Side-chain swaps in a minibinder against a CSD domain-containing protein

The target is a CSD domain-containing protein from Anaerolineae: MNTDQPGFADKMLQCKECGAQFIFTVTEQREMAEGDQPVSDPELCPNCRQKGPTTTVASGRQRGQVKWFSRQRGYGFIIVEDSREEIFVHRTDLEGVYSLEEGQEVEFEIETTPKGPEAVRVSLLGAGAQPETE

The starting binder is: PPNPAYLPKDTPEWHNASIDLVRRYLRRGDRRAARRVARAILERPGGANFVVTMLREADLSPAVVDRFLRDLGL

Folding the sequences together gives this model.
């Protein structure tokens, strides 16, 4: 440990879950040190950290809700739960299902590509959690 | 198809109308008009993924699509 109290400085880190770069600020480091827990570099960006214990998705995956999906065209958009941003999804990136329906809850990963972020390995939460009934 | 200029952006109707218009201009060989419409799509979240995916699935010459995407910087 230190006798010269380690100086905190803003750190640029990369989220292990979504791959986004984020800053672990001096303020956050100090607040962590003032708590009853050791100061350590977070592995997740603030969005991924904010999911809380009520989410049942697997580590490294995002949760969202289908905004809309076109069966005919094979694409749609998912609203990411924590960021509320819309992310593109294509039928070839679905797992366990052939299409999606508006309002379905899903889990997925965000892949950053030269053409931008895209939802991949998309599956329904809780298999049959959104029955076809109204 | 509806004119996307009169639709709210980021809606299914707007996305569908815009990409159909791009495809129609490309079929006519009007790359300038196609680029203008496509750039409006590219300004939206997920627009690049959408344009690339939908144009590569369109019934268009791969060479035409590839040239157009390069002109867009994709």
């Amino acid at each position: 440990m230190n006798t010269d109290q380690p100086g905190f400085a803003d750190k640029m880190l990369q989220c292990k879950e979504c791959g986004a770069q984020f800053i672990f600020t001096v303020t956050e480091q100090r607040e962590m040190a003032e708590g009853d827990q050791p100061v350590s570099d977070p592995e997740l960006c603030p969005n991924c950290r904010q999911k809380g214990p009520t989410t049942t998705v697997a580590s490294g995956r995002q949760r969202g809700q289908v905004k809309w999906f076109s069966r005919q065209r094979g694409y749609g958009f998912i609203i990411v739960e924590d960021s509320r941003e819309e992310i593109f999804v294509h039928r070839t990136d679905l797992e366990g299902v052939y299409s999606l329906e508006e309002g379905q809850e899903v889990e997925f990963e965000i892949e950053t590509t030269p053409k931008g972020p895209e939802a991949v390995r998309v599956s329904l939460l809780g298999a049959g959690a959104q029955p076809e009934t109204e | 198809p509806p004119n996307p200029a009169y639709l709210p952006k980021d809606t299914p109707e707007w996305h569908n109308a815009s990409i159909d218009l791009v495809r129609r201009y490309l079929r006519r060989g009007d790359r300038r008009a196609a680029r203008r419409v496509a750039r409006a799509i590219l300004e939206r979240p997920g627009g690049a993924n959408f344009v690339v995916t939908m144009l590569r699935e369109a019934d268009l010459s791969p060479a035409v699509v590839d040239r157009f995407l390069r002109d867009l910087g994709l």

Every structure and effect on binding described here is a computed prediction, not a measurement.

The first design is Glu57His, in binder helix 3, where the glutamate lies against target His90 and hydrogen bonds to it. Carrying this swap, the binder forms a weaker predicted interaction than the starting design. No reliable pose emerges, but histidine may lack the reach or charge to engage that target ring.

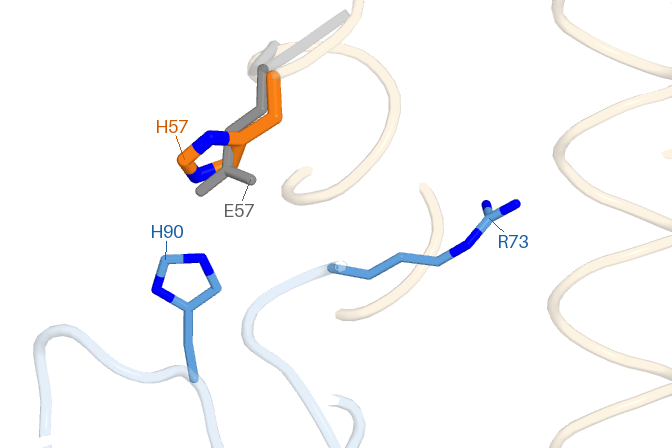
Glu57His overlaid on the earlier pose, with the old side chain gray, the new one orange, and target Arg73 and His90 blue. Only one of the repeated predictions is pictured each time, with dashes for its possible hydrogen bonds; the text counts only contacts that most of the models share.

Next comes Asn49Phe+Phe50Leu. Binder Asn49 touches target Phe88 and Lys115 and hydrogen bonds to Glu118, while binder Phe50 rests on target Tyr75 and Phe88. If both swaps are introduced, the predicted verdict is impairment. The pose is uncertain, and losing either the polar amide or the aromatic ring could be responsible.

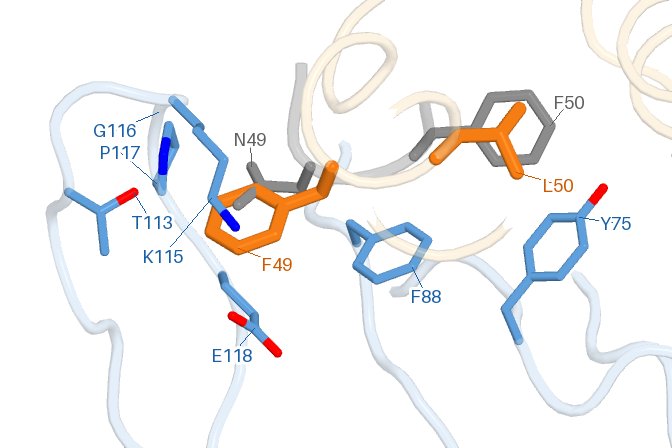
Asn49Phe+Phe50Leu with target Tyr75, Phe88, Lys115 and Glu118.

Gly46Leu+Phe50Tyr adds a hydroxyl to that same binder ring and replaces a loop glycine that grazes target Phe77 and Phe88. This variant is expected to bind worse. It cannot be placed reliably, and this design alone does not separate the two swaps.

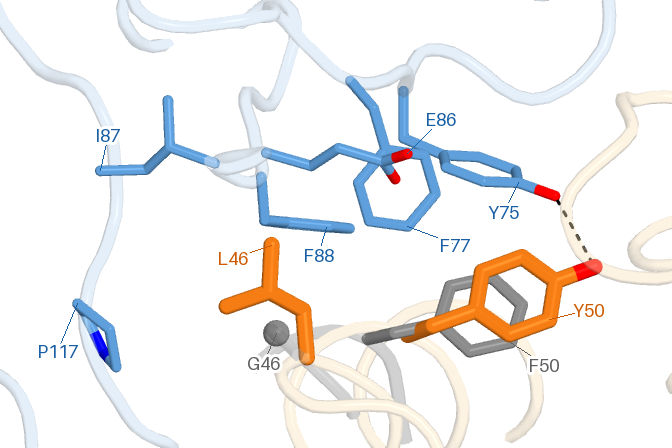
Gly46Leu+Phe50Tyr with target Tyr75, Phe77 and Phe88.

Pro45Leu+Gly46Ala changes the glycine and its loop neighbor, a proline that skims target Phe77 and Glu86. With this pair, the modelled interaction is weaker than that of the best design so far. No dependable pose results; one possibility is that the loop needs proline's rigidity.

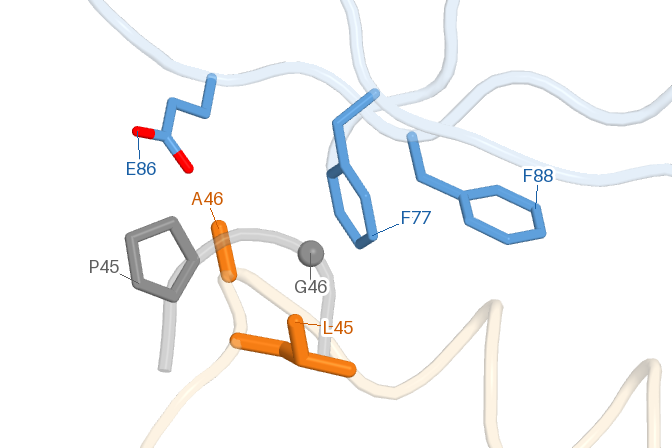
Pro45Leu+Gly46Ala with target Phe77, Glu86 and Phe88.

Asp10Gln neutralizes a binder loop residue that makes a backbone hydrogen bond to target Lys67 and sits near the like charge of target Glu86. The computed verdict is impaired binding. The pose is unresolved, but attraction to the lysine may matter more than repulsion from the glutamate.

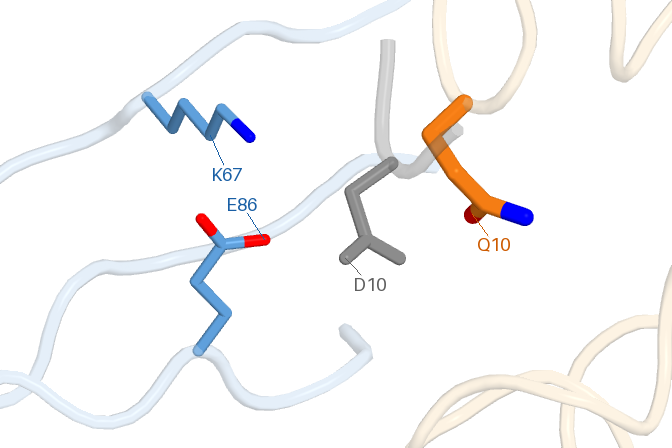
Asp10Gln with target Lys67 and Glu86.

His15Pro replaces a helix 1 histidine nestled against target Trp68 and Phe77. This variant is predicted to bind worse. It finds no convincing placement, plausibly because proline both removes the aromatic contact and disturbs the helix.

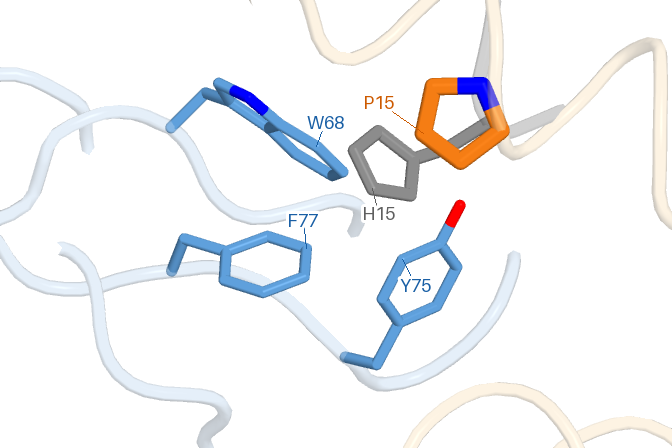
His15Pro overlaid on the earlier pose, with target Trp68, Tyr75 and Phe77.

Phe50Tyr now appears alone, altering the ring that meets target Tyr75 and Phe88. Carrying it, the binder roughly matches the best design so far in predicted strength. Tyrosine keeps both contacts, and small gains elsewhere bring no clear advantage. This tolerance points to Gly46Leu as the likely problem in the earlier pair.

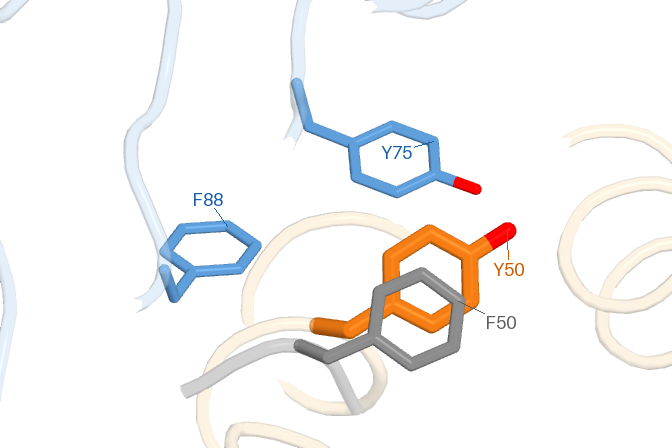
Phe50Tyr with target Tyr75 and Phe88.

Thr53Phe enlarges a helix 3 residue lying against target Phe88 and His90. If it is introduced, the prediction is essentially no change. The ring touches the same two residues, so its bulk apparently fits without adding much.

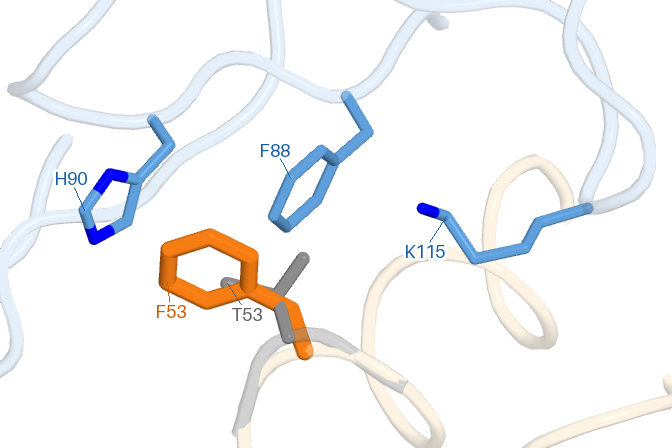
Thr53Phe with target Phe88, His90 and Lys115.

Thr53Leu offers those same partners an aliphatic side chain. This variant is expected to bind about as well as the starting design, which remains the best so far. Leucine also keeps both contacts, suggesting a permissive position.

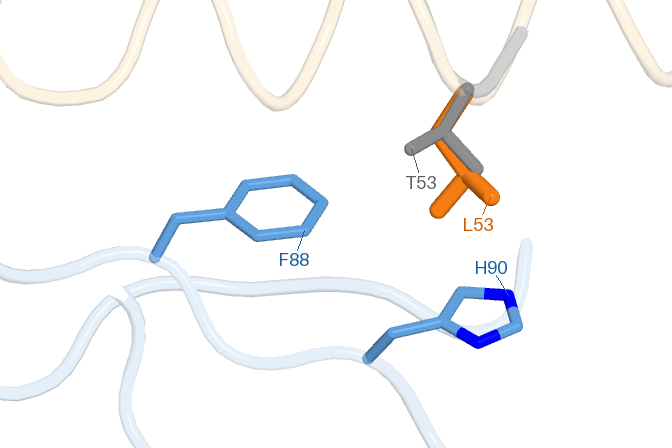
Thr53Leu with target Phe88 and His90, the old binder overlaid on the new pose.

Asn16Asp alters a helix 1 residue that touches target Arg73 and hydrogen bonds to target Tyr75. With this swap, the predicted interaction is stronger, and it is carried forward. Aspartate retains both contacts, and binder His15 now also reaches the target tyrosine. The likely benefit is a negative charge beside the arginine with almost no change of shape.

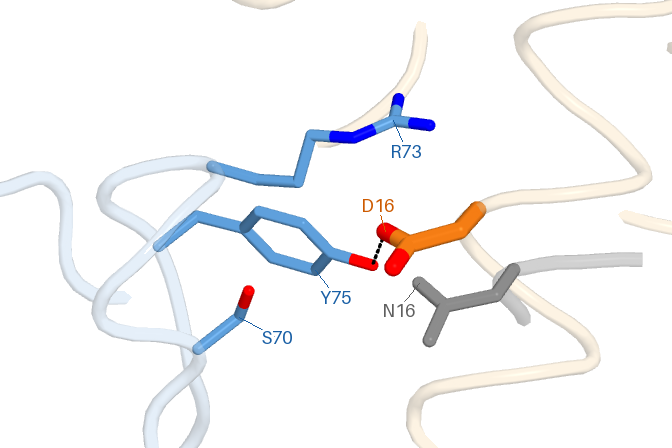
Asn16Asp with target Ser70, Arg73 and Tyr75.

Arg24Tyr+Val51Leu changes residues in helices 1 and 3 that have no consistent contact with the target. The computed verdict is improvement, and both swaps are kept. Neither new residue steadily touches the target, and binder Glu57 loses its packing against target His90, so the contacts do not explain the gain.

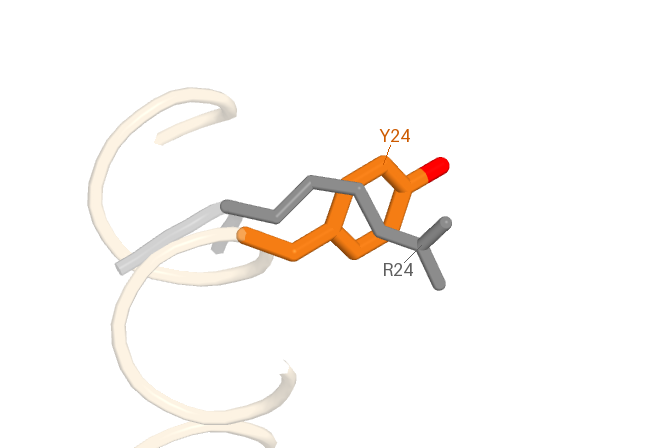
Arg24Tyr, with no target residue near enough to draw.

Asp16Leu removes the new aspartate, which by now forms a salt bridge with target Arg73 as well as hydrogen bonds to target Tyr75. This variant is predicted to bind far worse. Leucine touches both residues but makes none of those polar bonds, suggesting that filling the space is not enough.

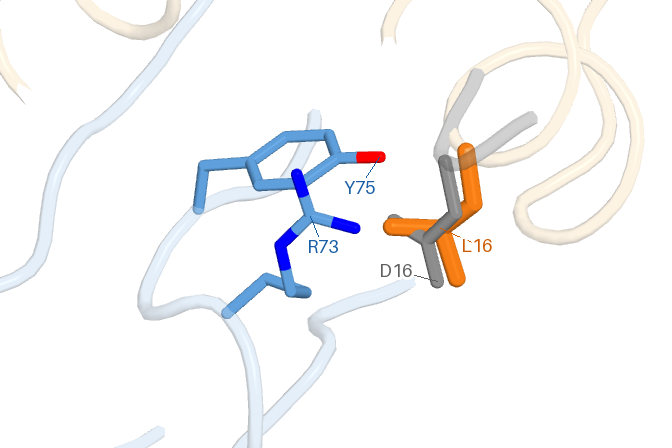
Asp16Leu with target Arg73 and Tyr75.

Gly46Ala returns alone, at the loop glycine that only brushes target Phe77, Glu86 and Phe88. Carrying it, the binder forms a stronger modelled interaction than the best design so far, and the swap stays. Alanine settles against both rings, while binder Pro45 now meets target Glu86. The methyl probably fills a small gap. The earlier setback with alanine may reflect Pro45Leu, although the rest of the binder has since changed.

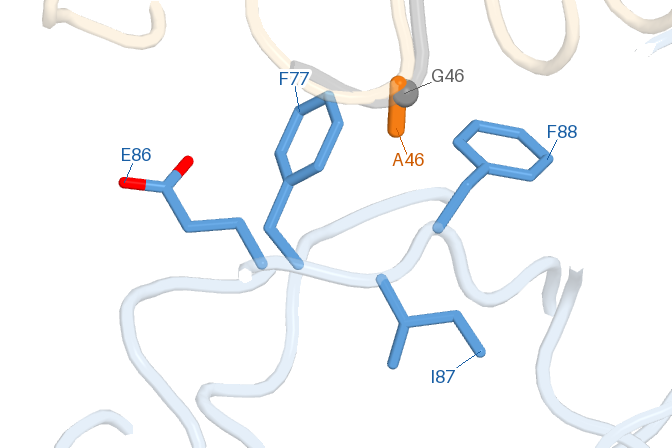
Gly46Ala with target Phe77, Glu86, Ile87 and Phe88.

Asp10Gln+Pro45Tyr replaces an aspartate now salt-bridged to target Lys67 and the proline resting on target Glu86. If both are introduced, the predicted verdict is severe impairment. No trustworthy pose remains. Lost charge pairing and a looser loop would fit the earlier results, but their shares cannot be separated.

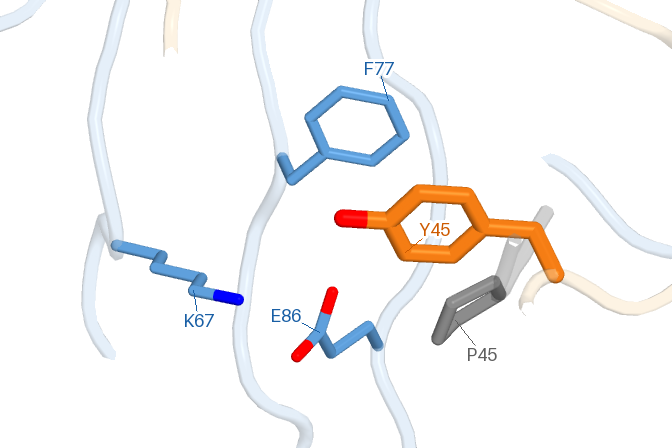
Pro45Tyr overlaid on the earlier pose, with target Lys67, Phe77 and Glu86.

Phe50Met exchanges the ring lying on target Tyr75 and Phe88 for a flexible chain. This variant is expected to bind worse. Methionine keeps both partners and even reaches target Phe77. Since tyrosine is tolerated here, a flat, rigid ring probably suits this aromatic surface better.

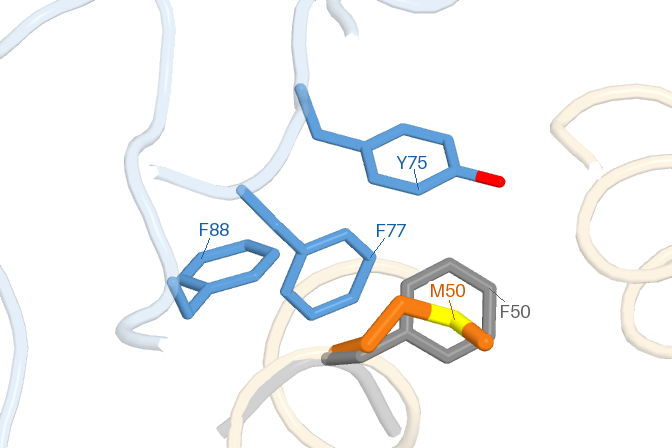
Phe50Met with target Tyr75, Phe77 and Phe88.

Ala46Val+Asn49Ser follows. Binder Ala46 sits on target Phe77 and Phe88, while binder Asn49 touches target Phe88 and Lys115 and hydrogen bonds to the target backbone at Lys115, Gly116 and Pro117. With this pair, the predicted interaction is weaker. Valine loses target Phe88 and serine loses the bond to target Gly116, while target Glu86 trades its contact with binder Pro45 for a salt bridge to binder Arg44. Valine may be too bulky, serine too short, or both.

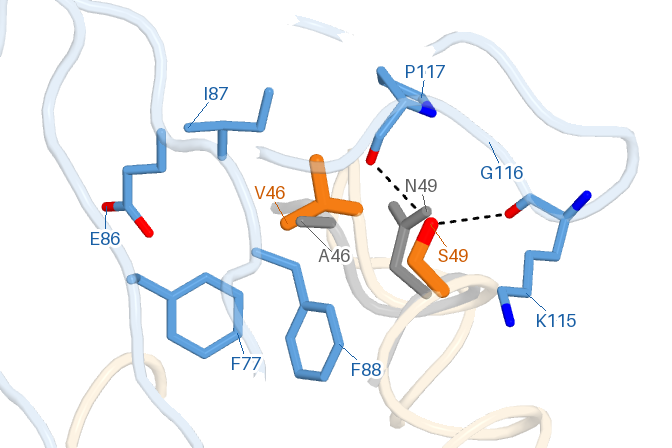
Ala46Val+Asn49Ser with target Phe77, Phe88, Lys115, Gly116 and Pro117.

Val52Glu places an acid where a helix 3 valine leans on target Lys115. The computed verdict is no real change, and the swap is not kept. Glutamate forms a salt bridge with the lysine, but binder Asn49 loses its bonds to the target backbone at Lys115 and Pro117, which may cancel the gain.

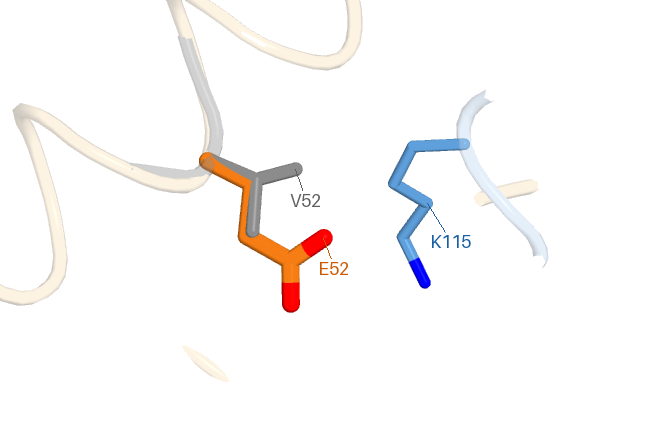
Val52Glu with target Lys115.

Met54Pro replaces a helix 3 methionine in contact with target Tyr75. This variant is predicted to bind far worse. Its placement is uncertain, but proline lacks a backbone amide hydrogen and probably distorts the helix that carries much of the interface.

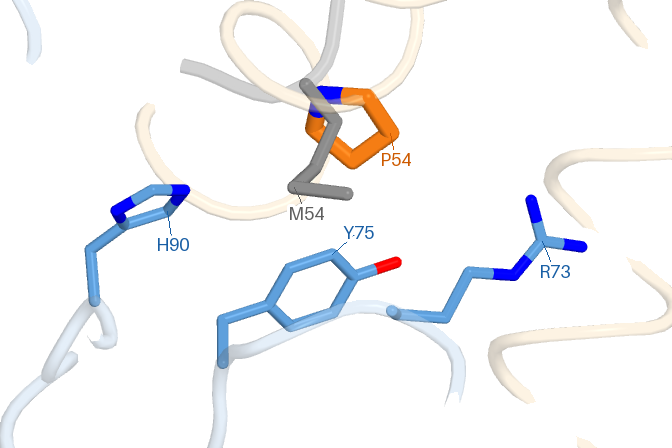
Met54Pro with target Arg73, Tyr75 and His90.

Asp16Glu+Phe50Leu lengthens the acid that meets target Arg73 and Tyr75 and replaces the ring on target Tyr75 and Phe88. Carrying both, the binder forms a far weaker modelled interaction than the best design so far. Glutamate hydrogen bonds to target Ser70 instead of Tyr75, leucine keeps the ring's partners, and binder Asp10 loses its salt bridge to target Lys67. An overlong acid and a missing ring may both contribute.

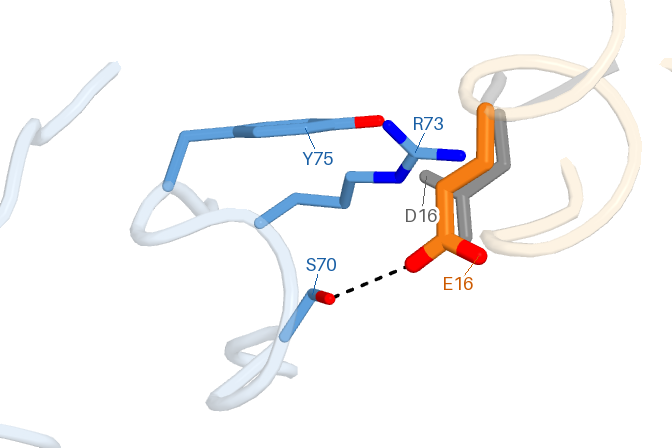
Asp16Glu with target Ser70, Arg73 and Tyr75.

The best design overall carries Asn16Asp+Arg24Tyr+Gly46Ala+Val51Leu. It has a confidently modelled interface and is predicted to bind far better than the start. Its sequence is: PPNPAYLPKDTPEWHDASIDLVRYYLRRGDRRAARRVARAILERPAGANFLVTMLREADLSPAVVDRFLRDLGL

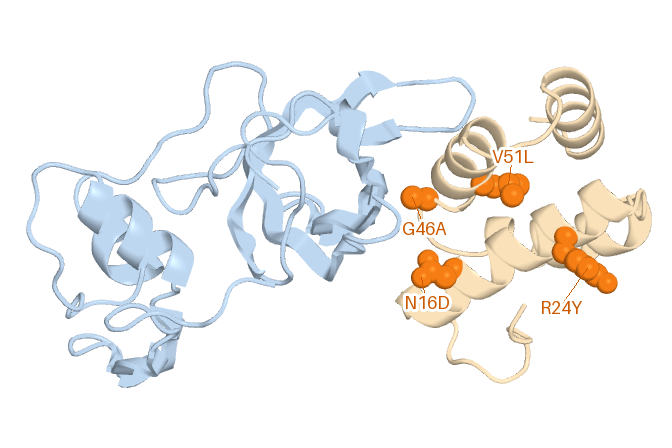
The final complex, with the target pale blue, the binder pale orange and the changed side chains as orange spheres.

Against this target, the predictions favor covering its aromatic Trp68, Tyr75, Phe77 and Phe88 with closely fitting binder residues: Pro12, His15, a small alanine at 46, an aromatic ring at 50, and Met54. Around that patch, they favor binder Asp16 and Asp20 beside target Arg73, binder Asp10 beside target Lys67, and binder Glu57 beside target His90, with binder Asn49 bonding to the target backbone from Lys115 to Pro117.

Binder positions 52 and 53 tolerate the alternatives tried, and binder Tyr24 and Leu51 are favored as a pair without steady target contact. The predictions argue against proline at helical positions 15 and 54, leucine at 16, and giving up the acids at 10 and 57 or the ring at 50. Less certainly, because the swaps come in pairs, they disfavor a longer acid at 16, anything larger than alanine at 46, and replacing binder Pro45 or Asn49.